Client: How does an antibody grip a surface where acidic side chains and arginines lie among exposed hydrophobic groups? My target is a thiamine pyrophosphate enzyme TPP-binding domain-containing protein from a Gammaproteobacteria bacterium.

Target: MAAALQGAPEYVVCVDNKGYSASLELHKIYRSVPDVDAARDGDLRVVDESGEDYLFPSRMFEAINVPKRVHSAFQRAASL

Starting Fv: VH: QVQLVQSGSEVKKPGASVTVSCKASGYTFTIYFIHWVRQAPGQGLEWIGWILPYFGDTNYGQKFEDRVSMTRETSISTAYMELRSLRSDDTAVYYCLTRISLRGSLSDYWGQGTLVTVSS VL: DIQMTQSPSTLSASVGDRVTITCRASQTVDNGLAWYQQKPGKAPNILIYKASNLANGVPARFSGGGSGTEFTLTISGLQPDDFATYYCQQSYSGLYTFGQGTKVEIK

Computed backbone of the complex, before any changes:
Amino acid sequence: MAAALQGAPEYVVCVDNKGYSASLELHKIYRSVPDVDAARDGDLRVVDESGEDYLFPSRMFEAINVPKRVHSAFQRAASL
Amino acid sequence: QVQLVQSGSEVKKPGASVTVSCKASGYTFTIYFIHWVRQAPGQGLEWIGWILPYFGDTNYGQKFEDRVSMTRETSISTAYMELRSLRSDDTAVYYCLTRISLRGSLSDYWGQGTLVTVSS
Amino acid sequence: DIQMTQSPSTLSASVGDRVTITCRASQTVDNGLAWYQQKPGKAPNILIYKASNLANGVPARFSGGGSGTEFTLTISGLQPDDFATYYCQQSYSGLYTFGQGTKVEIK
Repeated sequence: MAAALQGAPEYVVCVDNKGYSASLELHKIYRSVPDVDAARDGDLRVVDESGEDYLFPSRMFEAINVPKRVHSAFQRAASL
Repeated sequence: QVQLVQSGSEVKKPGASVTVSCKASGYTFTIYFIHWVRQAPGQGLEWIGWILPYFGDTNYGQKFEDRVSMTRETSISTAYMELRSLRSDDTAVYYCLTRISLRGSLSDYWGQGTLVTVSS
Repeated sequence: DIQMTQSPSTLSASVGDRVTITCRASQTVDNGLAWYQQKPGKAPNILIYKASNLANGVPARFSGGGSGTEFTLTISGLQPDDFATYYCQQSYSGLYTFGQGTKVEIK
């Protein structure tokens, strides 16, 4: 099963939230928006607990592939 | 630099639909949310919803869920908001906006607004 | 939806004054709160995000505080350019609500 993203993660799990505990919960799955300029600088653009996108150090996350059902649970209009 | 340009004002009858467009330039359209906000004459701001152009997913305020559709065309960096079953209390200026966040900074950018008038 | 209540609705002040606007949420929004300024006939612009961070280009006389359900916007040394309407906006789990606004008028 190939990832749906063009070489960039769509979903990440938070593995380090030191200094960001109001924005990110440890071991929780978040959506990532591919941002090539941010990646060049060692950052990921992540939709945090507020539902807004911000840049975070990429070392705080691990990329994951999610089953279709999990993907659909994160989406509204695009799901069956 | 960053600019959001909206379609022109509209006059509609109750029961009709309206679509407002928002053409973006000067930044990477796909990676930032586009929000839609309206303001009735003499009233405060009201959030309608957002679209994330990269994925096309949306979220709407409860008041609008049954009547609004937000879409985009990434090839022309344009977002759209359709409001259906218009009523006179939908008369408002409709804005699109985006927030561009970088490490340690954030700026917002708003369209010029689109007046939609709903009258008999 | 989370309800946001601002106080006061209208505030009369003079240039040089220190003014404080309060925004109260019906349930916790953690630090997911923004403040916007709007002048008549113009679109709003953001002042504060994540409760206390100044947006780009916003003068240091603006400051935000609070968390959870109670938030403040403070203007220290009010300037002529600051006579406007101010809105708080919450963001929690991808949903957004504006407060009803606070108009700051010249005394």

Consultant: It must pair with the charges it buries while covering the hydrophobic groups. All structures and binding effects here are predictions and may be mistaken. Numbering is sequential along each chain, and antibody residues are marked VH or VL.

Client: My colleague thinks VH Asp57 to Ala with VL Tyr96 to Thr binds more poorly than the start. Is that true?

Consultant: Yes, far more poorly in the prediction. VH Asp57 in CDR-H2 forms a salt bridge with target Arg31, and VL Tyr96 in CDR-L3 lies against target Glu52. The candidate gives up both charge and ring and finds no reliable pose. Either loss could be responsible.

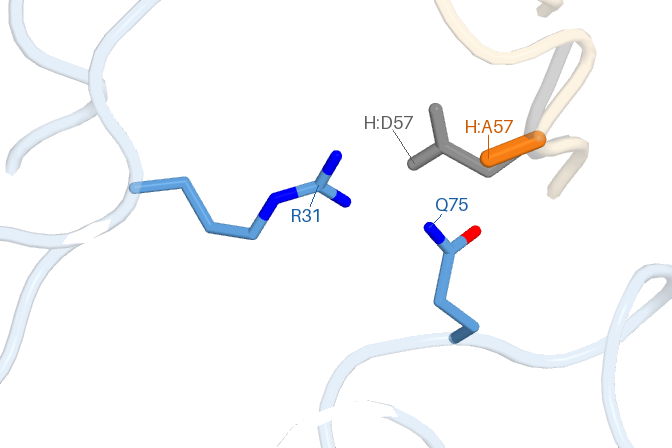
VH Asp57 to Ala is overlaid on the earlier pose near target Arg31 and Gln75, with the old side chain gray, the new orange and the target blue. Throughout, dashed lines are the polar contacts of just the one model drawn; some don't hold up in repeat predictions, and the text doesn't count them.

Client: Does framework VL Tyr49 to Thr hold on as well?

Consultant: No, it is predicted to hold less well. The tyrosine rests against target Tyr54, which the short threonine probably cannot reach. Neighboring VL Lys50 also loses its hydrogen bond to target Ser23.

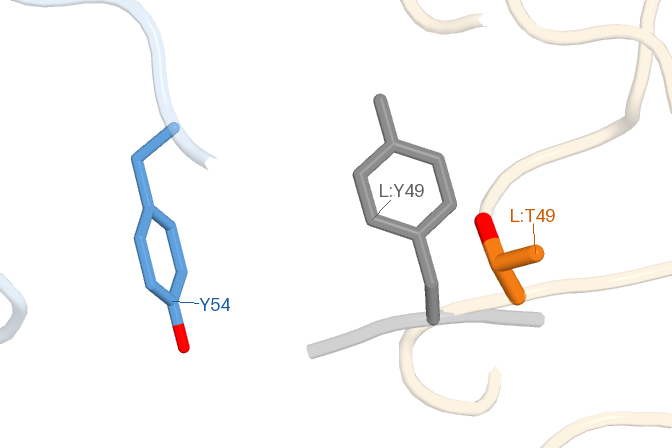
VL Tyr49 to Thr is shown beside target Tyr54.

Client: Does VH Phe33 to Ala with VL Ser91 to Phe strengthen binding?

Consultant: No, predicted binding is much weaker. VH Phe33 in CDR-H1 covers target Val47 and Asp53, while VL Ser91 in CDR-L3 hydrogen-bonds to target Glu52. No dependable pose emerges, perhaps because one replacement leaves a hollow while the other crowds a polar spot.

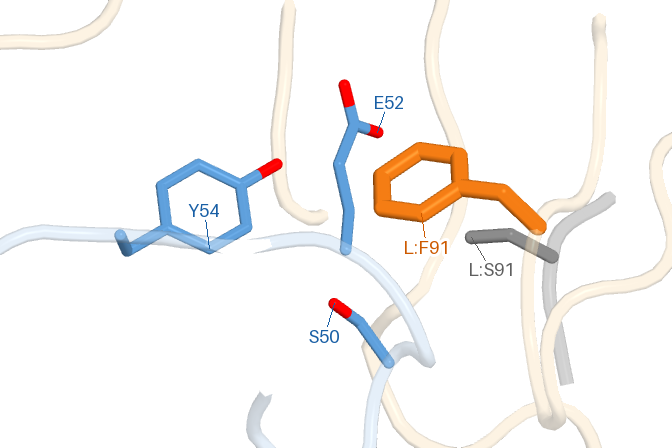
VL Ser91 to Phe is shown with target Ser50, Glu52 and Tyr54.

Client: Evaluate VH Phe55 to Trp.

Consultant: It probably matches the start, which remains the working design. Either ring at this CDR-H2 position leans on target Glu10 and Arg31, so the extra bulk seems tolerated without helping.

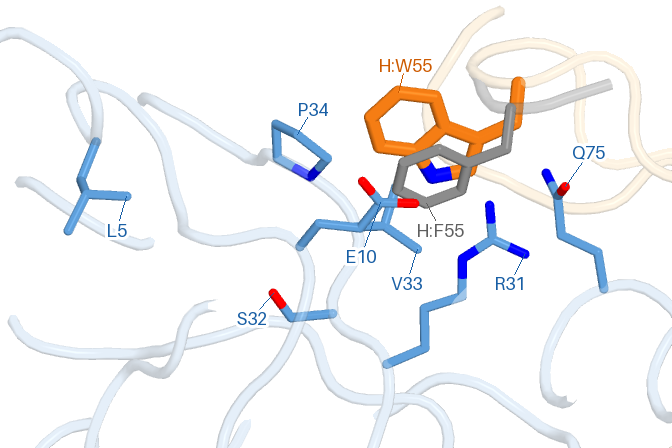
VH Phe55 to Trp is shown near target Glu10, Arg31 and Pro34.

Client: Is my colleague right to expect poorer binding from VH Phe33 to Leu with VH Phe55 to Gly?

Consultant: Yes, predicted binding falls sharply. The rings covering target Val47 and Asp53, and Glu10 and Arg31, are both gone, and the pose becomes uncertain. Lost flat surface is a plausible cause, but the replacements cannot be judged separately.

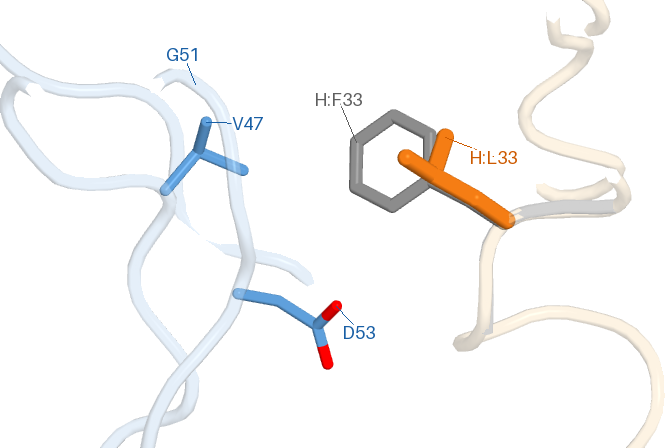
VH Phe33 to Leu is overlaid on the earlier pose by target Val47, Gly51 and Asp53.

Client: Does VL Asp30 to Asn keep its grip?

Consultant: Yes, with a better predicted grip, making it the working design. The CDR-L1 aspartate has no stable contact, and asparagine only grazes target Glu49. Removing a negative charge near that glutamate may ease repulsion. Elsewhere, VH Phe55 reaches target Pro34, although VL Ser93 and Gly94 lose backbone hydrogen bonds to target Ser50.

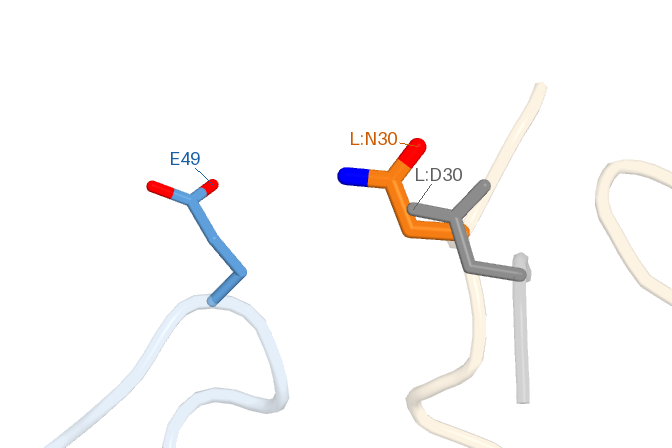
VL Asp30 to Asn is shown beside target Glu49.

Client: Does VH Leu52 to Val with VH Phe55 to Ile tighten binding?

Consultant: No, it is expected to weaken greatly. In CDR-H2, the leucine touches target Val33, and the phenylalanine meets target Glu10, Arg31 and Pro34. The candidate has no trustworthy pose; smaller, beta-branched side chains may cover this patch poorly.

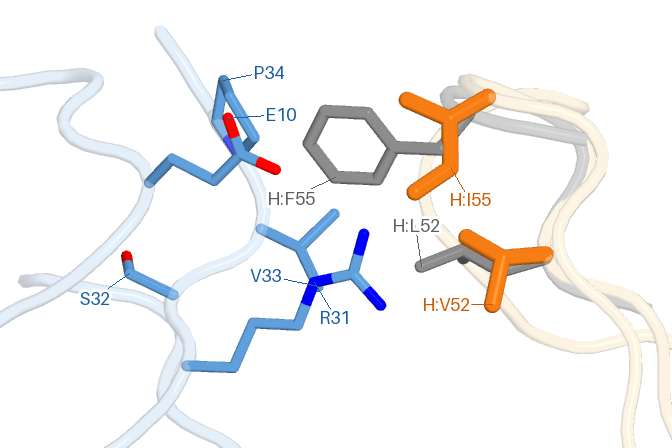
VH Leu52 to Val and Phe55 to Ile are overlaid on the earlier pose near target Glu10, Arg31, Val33 and Pro34.

Client: Assess VL Ser91 to His.

Consultant: It probably underperforms the working design. Like serine, histidine hydrogen-bonds to the backbone of target Ser50 and touches Glu52, and it also presses against Ser50. The contacts don't explain the decline, though the ring may be a tight fit.

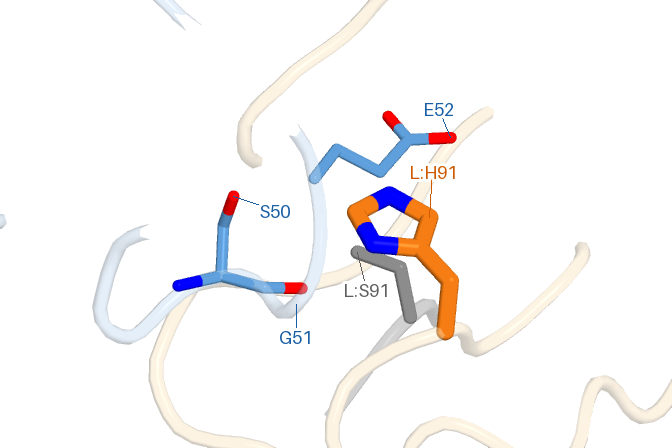
VL Ser91 to His is shown with target Ser50, Gly51 and Glu52.

Client: My colleague expects weaker binding from VH Arg99 to Asn with VL Ser91 to Ile, Leu95 to Val and Tyr96 to Ile. Do you agree?

Consultant: Yes, far weaker as modelled. Target Glu52 has a salt bridge from VH Arg99 in CDR-H3, a hydrogen bond from VL Tyr96 and contact with VL Ser91, while VL Leu95 just brushes target Ala78. No convincing pose survives, plausibly because the glutamate loses its polar partners together.

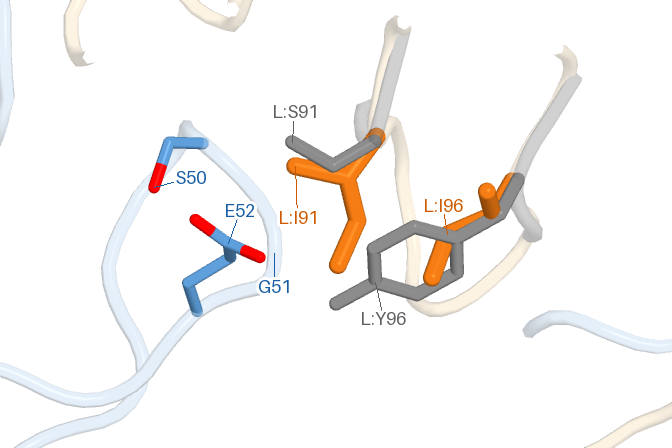
VL Ser91 to Ile and Tyr96 to Ile are overlaid on the earlier pose by target Ser50, Gly51 and Glu52.

Client: Does VH Thr28 to Asn with VL Gly94 to Ser hold on as well?

Consultant: Yes, and better in the prediction, so both enter the working design. VH position 28 in CDR-H1 makes no lasting contact either way. In CDR-L3, glycine skims target Ala78 and serine skims Ala77 too. Such light contacts don't reveal which replacement helps.

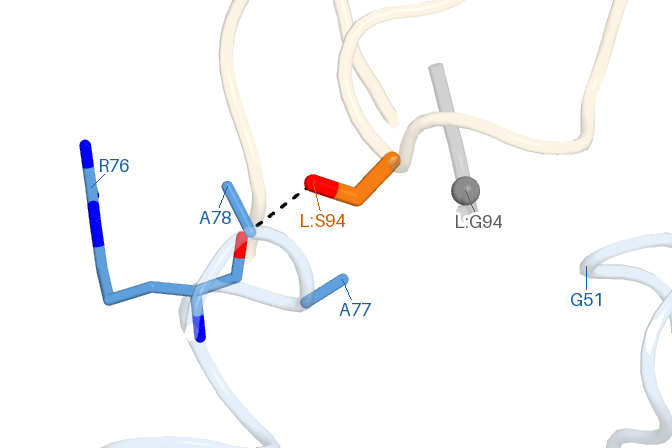
VL Gly94 to Ser is shown near target Ala77 and Ala78.

Client: Do VH Ile31 to Thr, Ile100 to Leu, Gly104 to Ser and Leu106 to Val together strengthen binding?

Consultant: Yes, predicted binding strengthens, and all four carry forward. In CDR-H1, VH Thr31 keeps contact with target Asp35 and trades Val33 for Arg45, polar neighbors that may suit a hydroxyl. In CDR-H3, positions 100 and 104 still lack stable contacts, and 106 still touches target Tyr54. VH Leu102 and Arg103 now meet target Leu55, the leucine also pairing with its backbone. The loop may sit better, but no single replacement earns the credit.

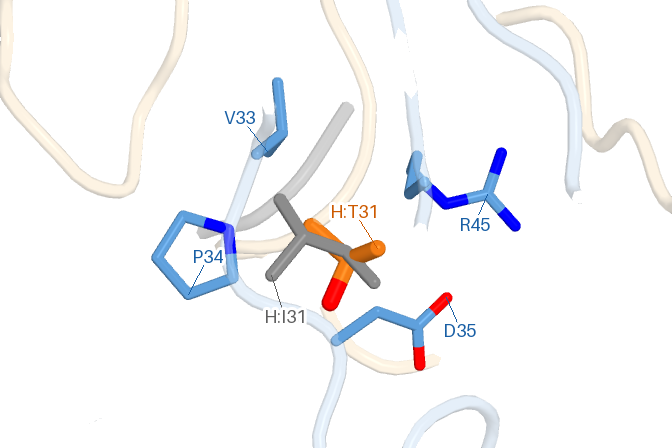
VH Ile31 to Thr is shown with target Val33, Asp35 and Arg45.

Client: Evaluate VL Tyr96 to His.

Consultant: It probably equals the working design, which keeps tyrosine. Tyrosine hydrogen-bonds to target Glu52 and the Gly51 backbone, whereas histidine only grazes them. Those bonds appear dispensable, at least with a polar ring in place.

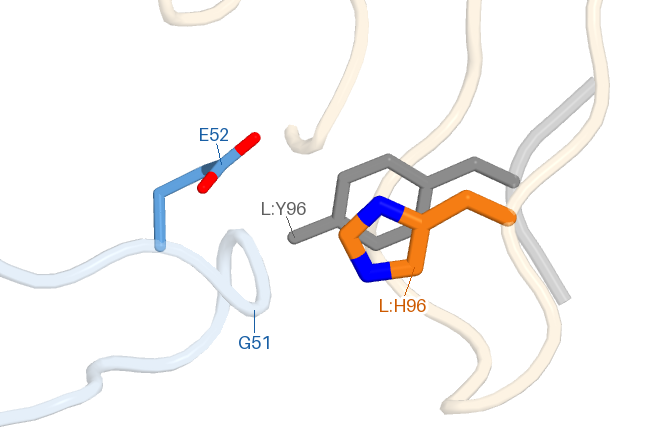
VL Tyr96 to His is shown beside target Gly51 and Glu52.

Client: Is VH Ser101 to Leu with VL Asn31 to Thr a poorer binder, as my colleague suspects?

Consultant: Yes, much poorer by prediction. VH Ser101 in CDR-H3 hydrogen-bonds to target Arg45 and the Asp53 backbone, while VL Asn31 in CDR-L1 lightly meets the target loops around Ser23 and Glu49. The candidate has no credible pose. Swapping a well-connected hydroxyl for hydrophobic bulk is the likelier cause, though it isn't isolated.

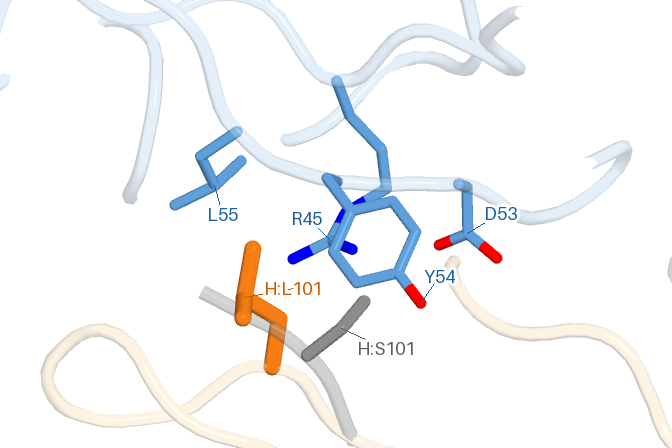
VH Ser101 to Leu is overlaid on the earlier pose among target Arg45, Asp53, Tyr54 and Leu55.

Client: Does VH Tyr32 to Thr with VL Ser91 to Pro retain its hold?

Consultant: No, its predicted hold is weaker. The CDR-H1 tyrosine lies against target Arg45 and hydrogen-bonds to it; threonine does neither. Proline still touches target Glu52 but cannot donate serine's bond to the Ser50 backbone, and VL Tyr92 loses its backbone bond there too. Either replacement could matter.

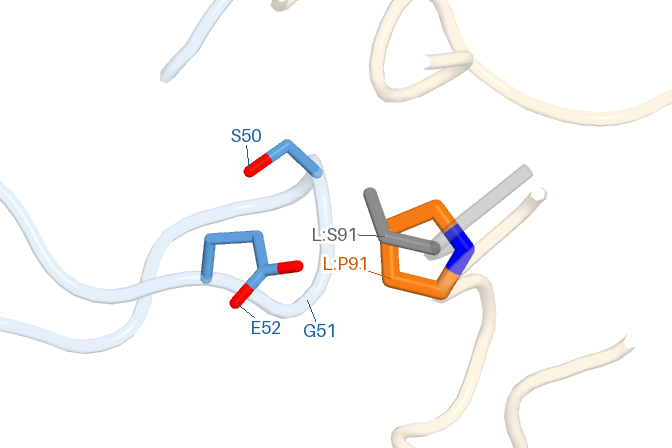
VL Ser91 to Pro is shown with target Ser50, Gly51 and Glu52.

Client: Does VH Phe55 to Tyr improve binding?

Consultant: No, computed binding drops steeply. Phenylalanine touches target Glu10 and Pro34; tyrosine keeps only Glu10, and the pose shifts. Since tryptophan is tolerated in the starting design, the trouble may be the hydroxyl at the ring's tip rather than size.

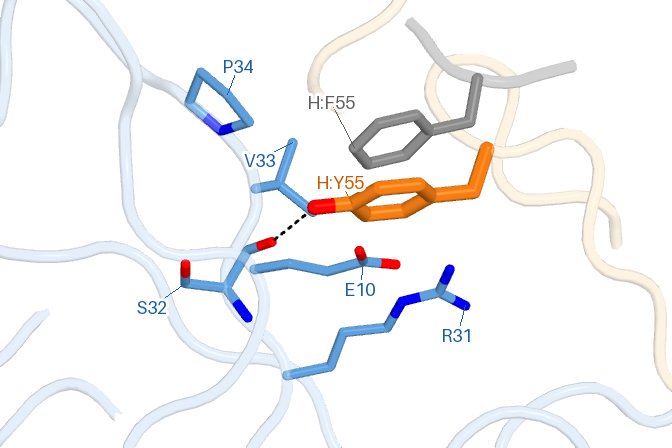
VH Phe55 to Tyr is shown near target Glu10, Val33 and Pro34.

Client: Assess VL Tyr49 to Asn.

Consultant: It probably performs comparably, so tyrosine stays. Asparagine exchanges ring contact with target Tyr54 for a hydrogen bond to it. Threonine offers neither, which suggests that engaging this residue matters more than how it is done.

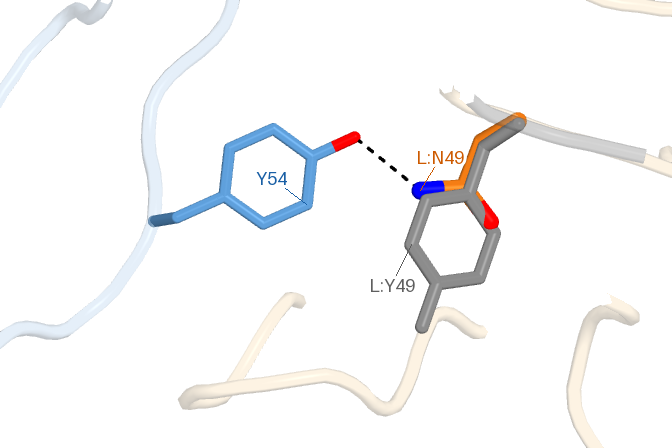
VL Tyr49 to Asn is shown beside target Tyr54.

Client: Which design comes out best overall?

Consultant: The one with VH Asn28, Thr31, Leu100, Ser104 and Val106 plus VL Asn30 and Ser94. It is predicted to bind far better than the start, with a confidently modelled interface.

Final Fv: VH: QVQLVQSGSEVKKPGASVTVSCKASGYNFTTYFIHWVRQAPGQGLEWIGWILPYFGDTNYGQKFEDRVSMTRETSISTAYMELRSLRSDDTAVYYCLTRLSLRSSVSDYWGQGTLVTVSS VL: DIQMTQSPSTLSASVGDRVTITCRASQTVNNGLAWYQQKPGKAPNILIYKASNLANGVPARFSGGGSGTEFTLTISGLQPDDFATYYCQQSYSSLYTFGQGTKVEIK

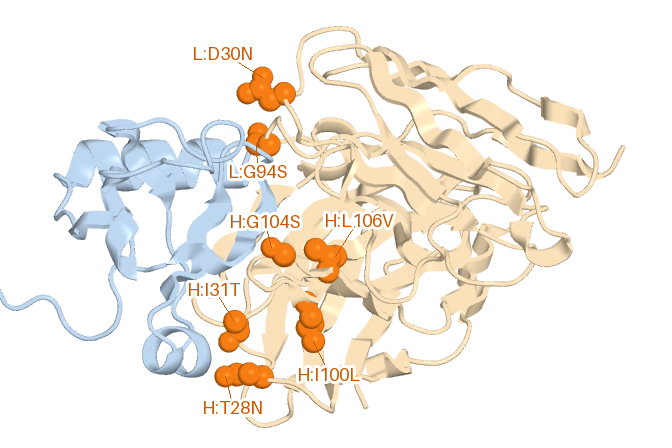
The final complex shows the target in pale blue and the binder in pale orange, with side chains that differ from the start as orange spheres.

Client: What does this target want from a binder?

Consultant: The predictions favor complementary charges, with VH Asp57 at target Arg31 and VH Arg99 at Glu52, and hydroxyl-bearing VH Tyr32 and Ser101 at target Arg45. They favor a ring at VH 33 over target Val47, and CDR-H3 running alongside target Leu55. Those preferences come from combined replacements and are less certain.

Single replacements favor Phe or Trp at VH 55, small polar Ser at VL 91, a polar ring at VL 96, Tyr or Asn engaging target Tyr54 from VL 49, and neutral Asn at VL 30. The predictions argue against Tyr at VH 55, Thr at VL 49, bulk at VL 91, an acid near target Glu49, and stripping target Glu52 of its polar partners.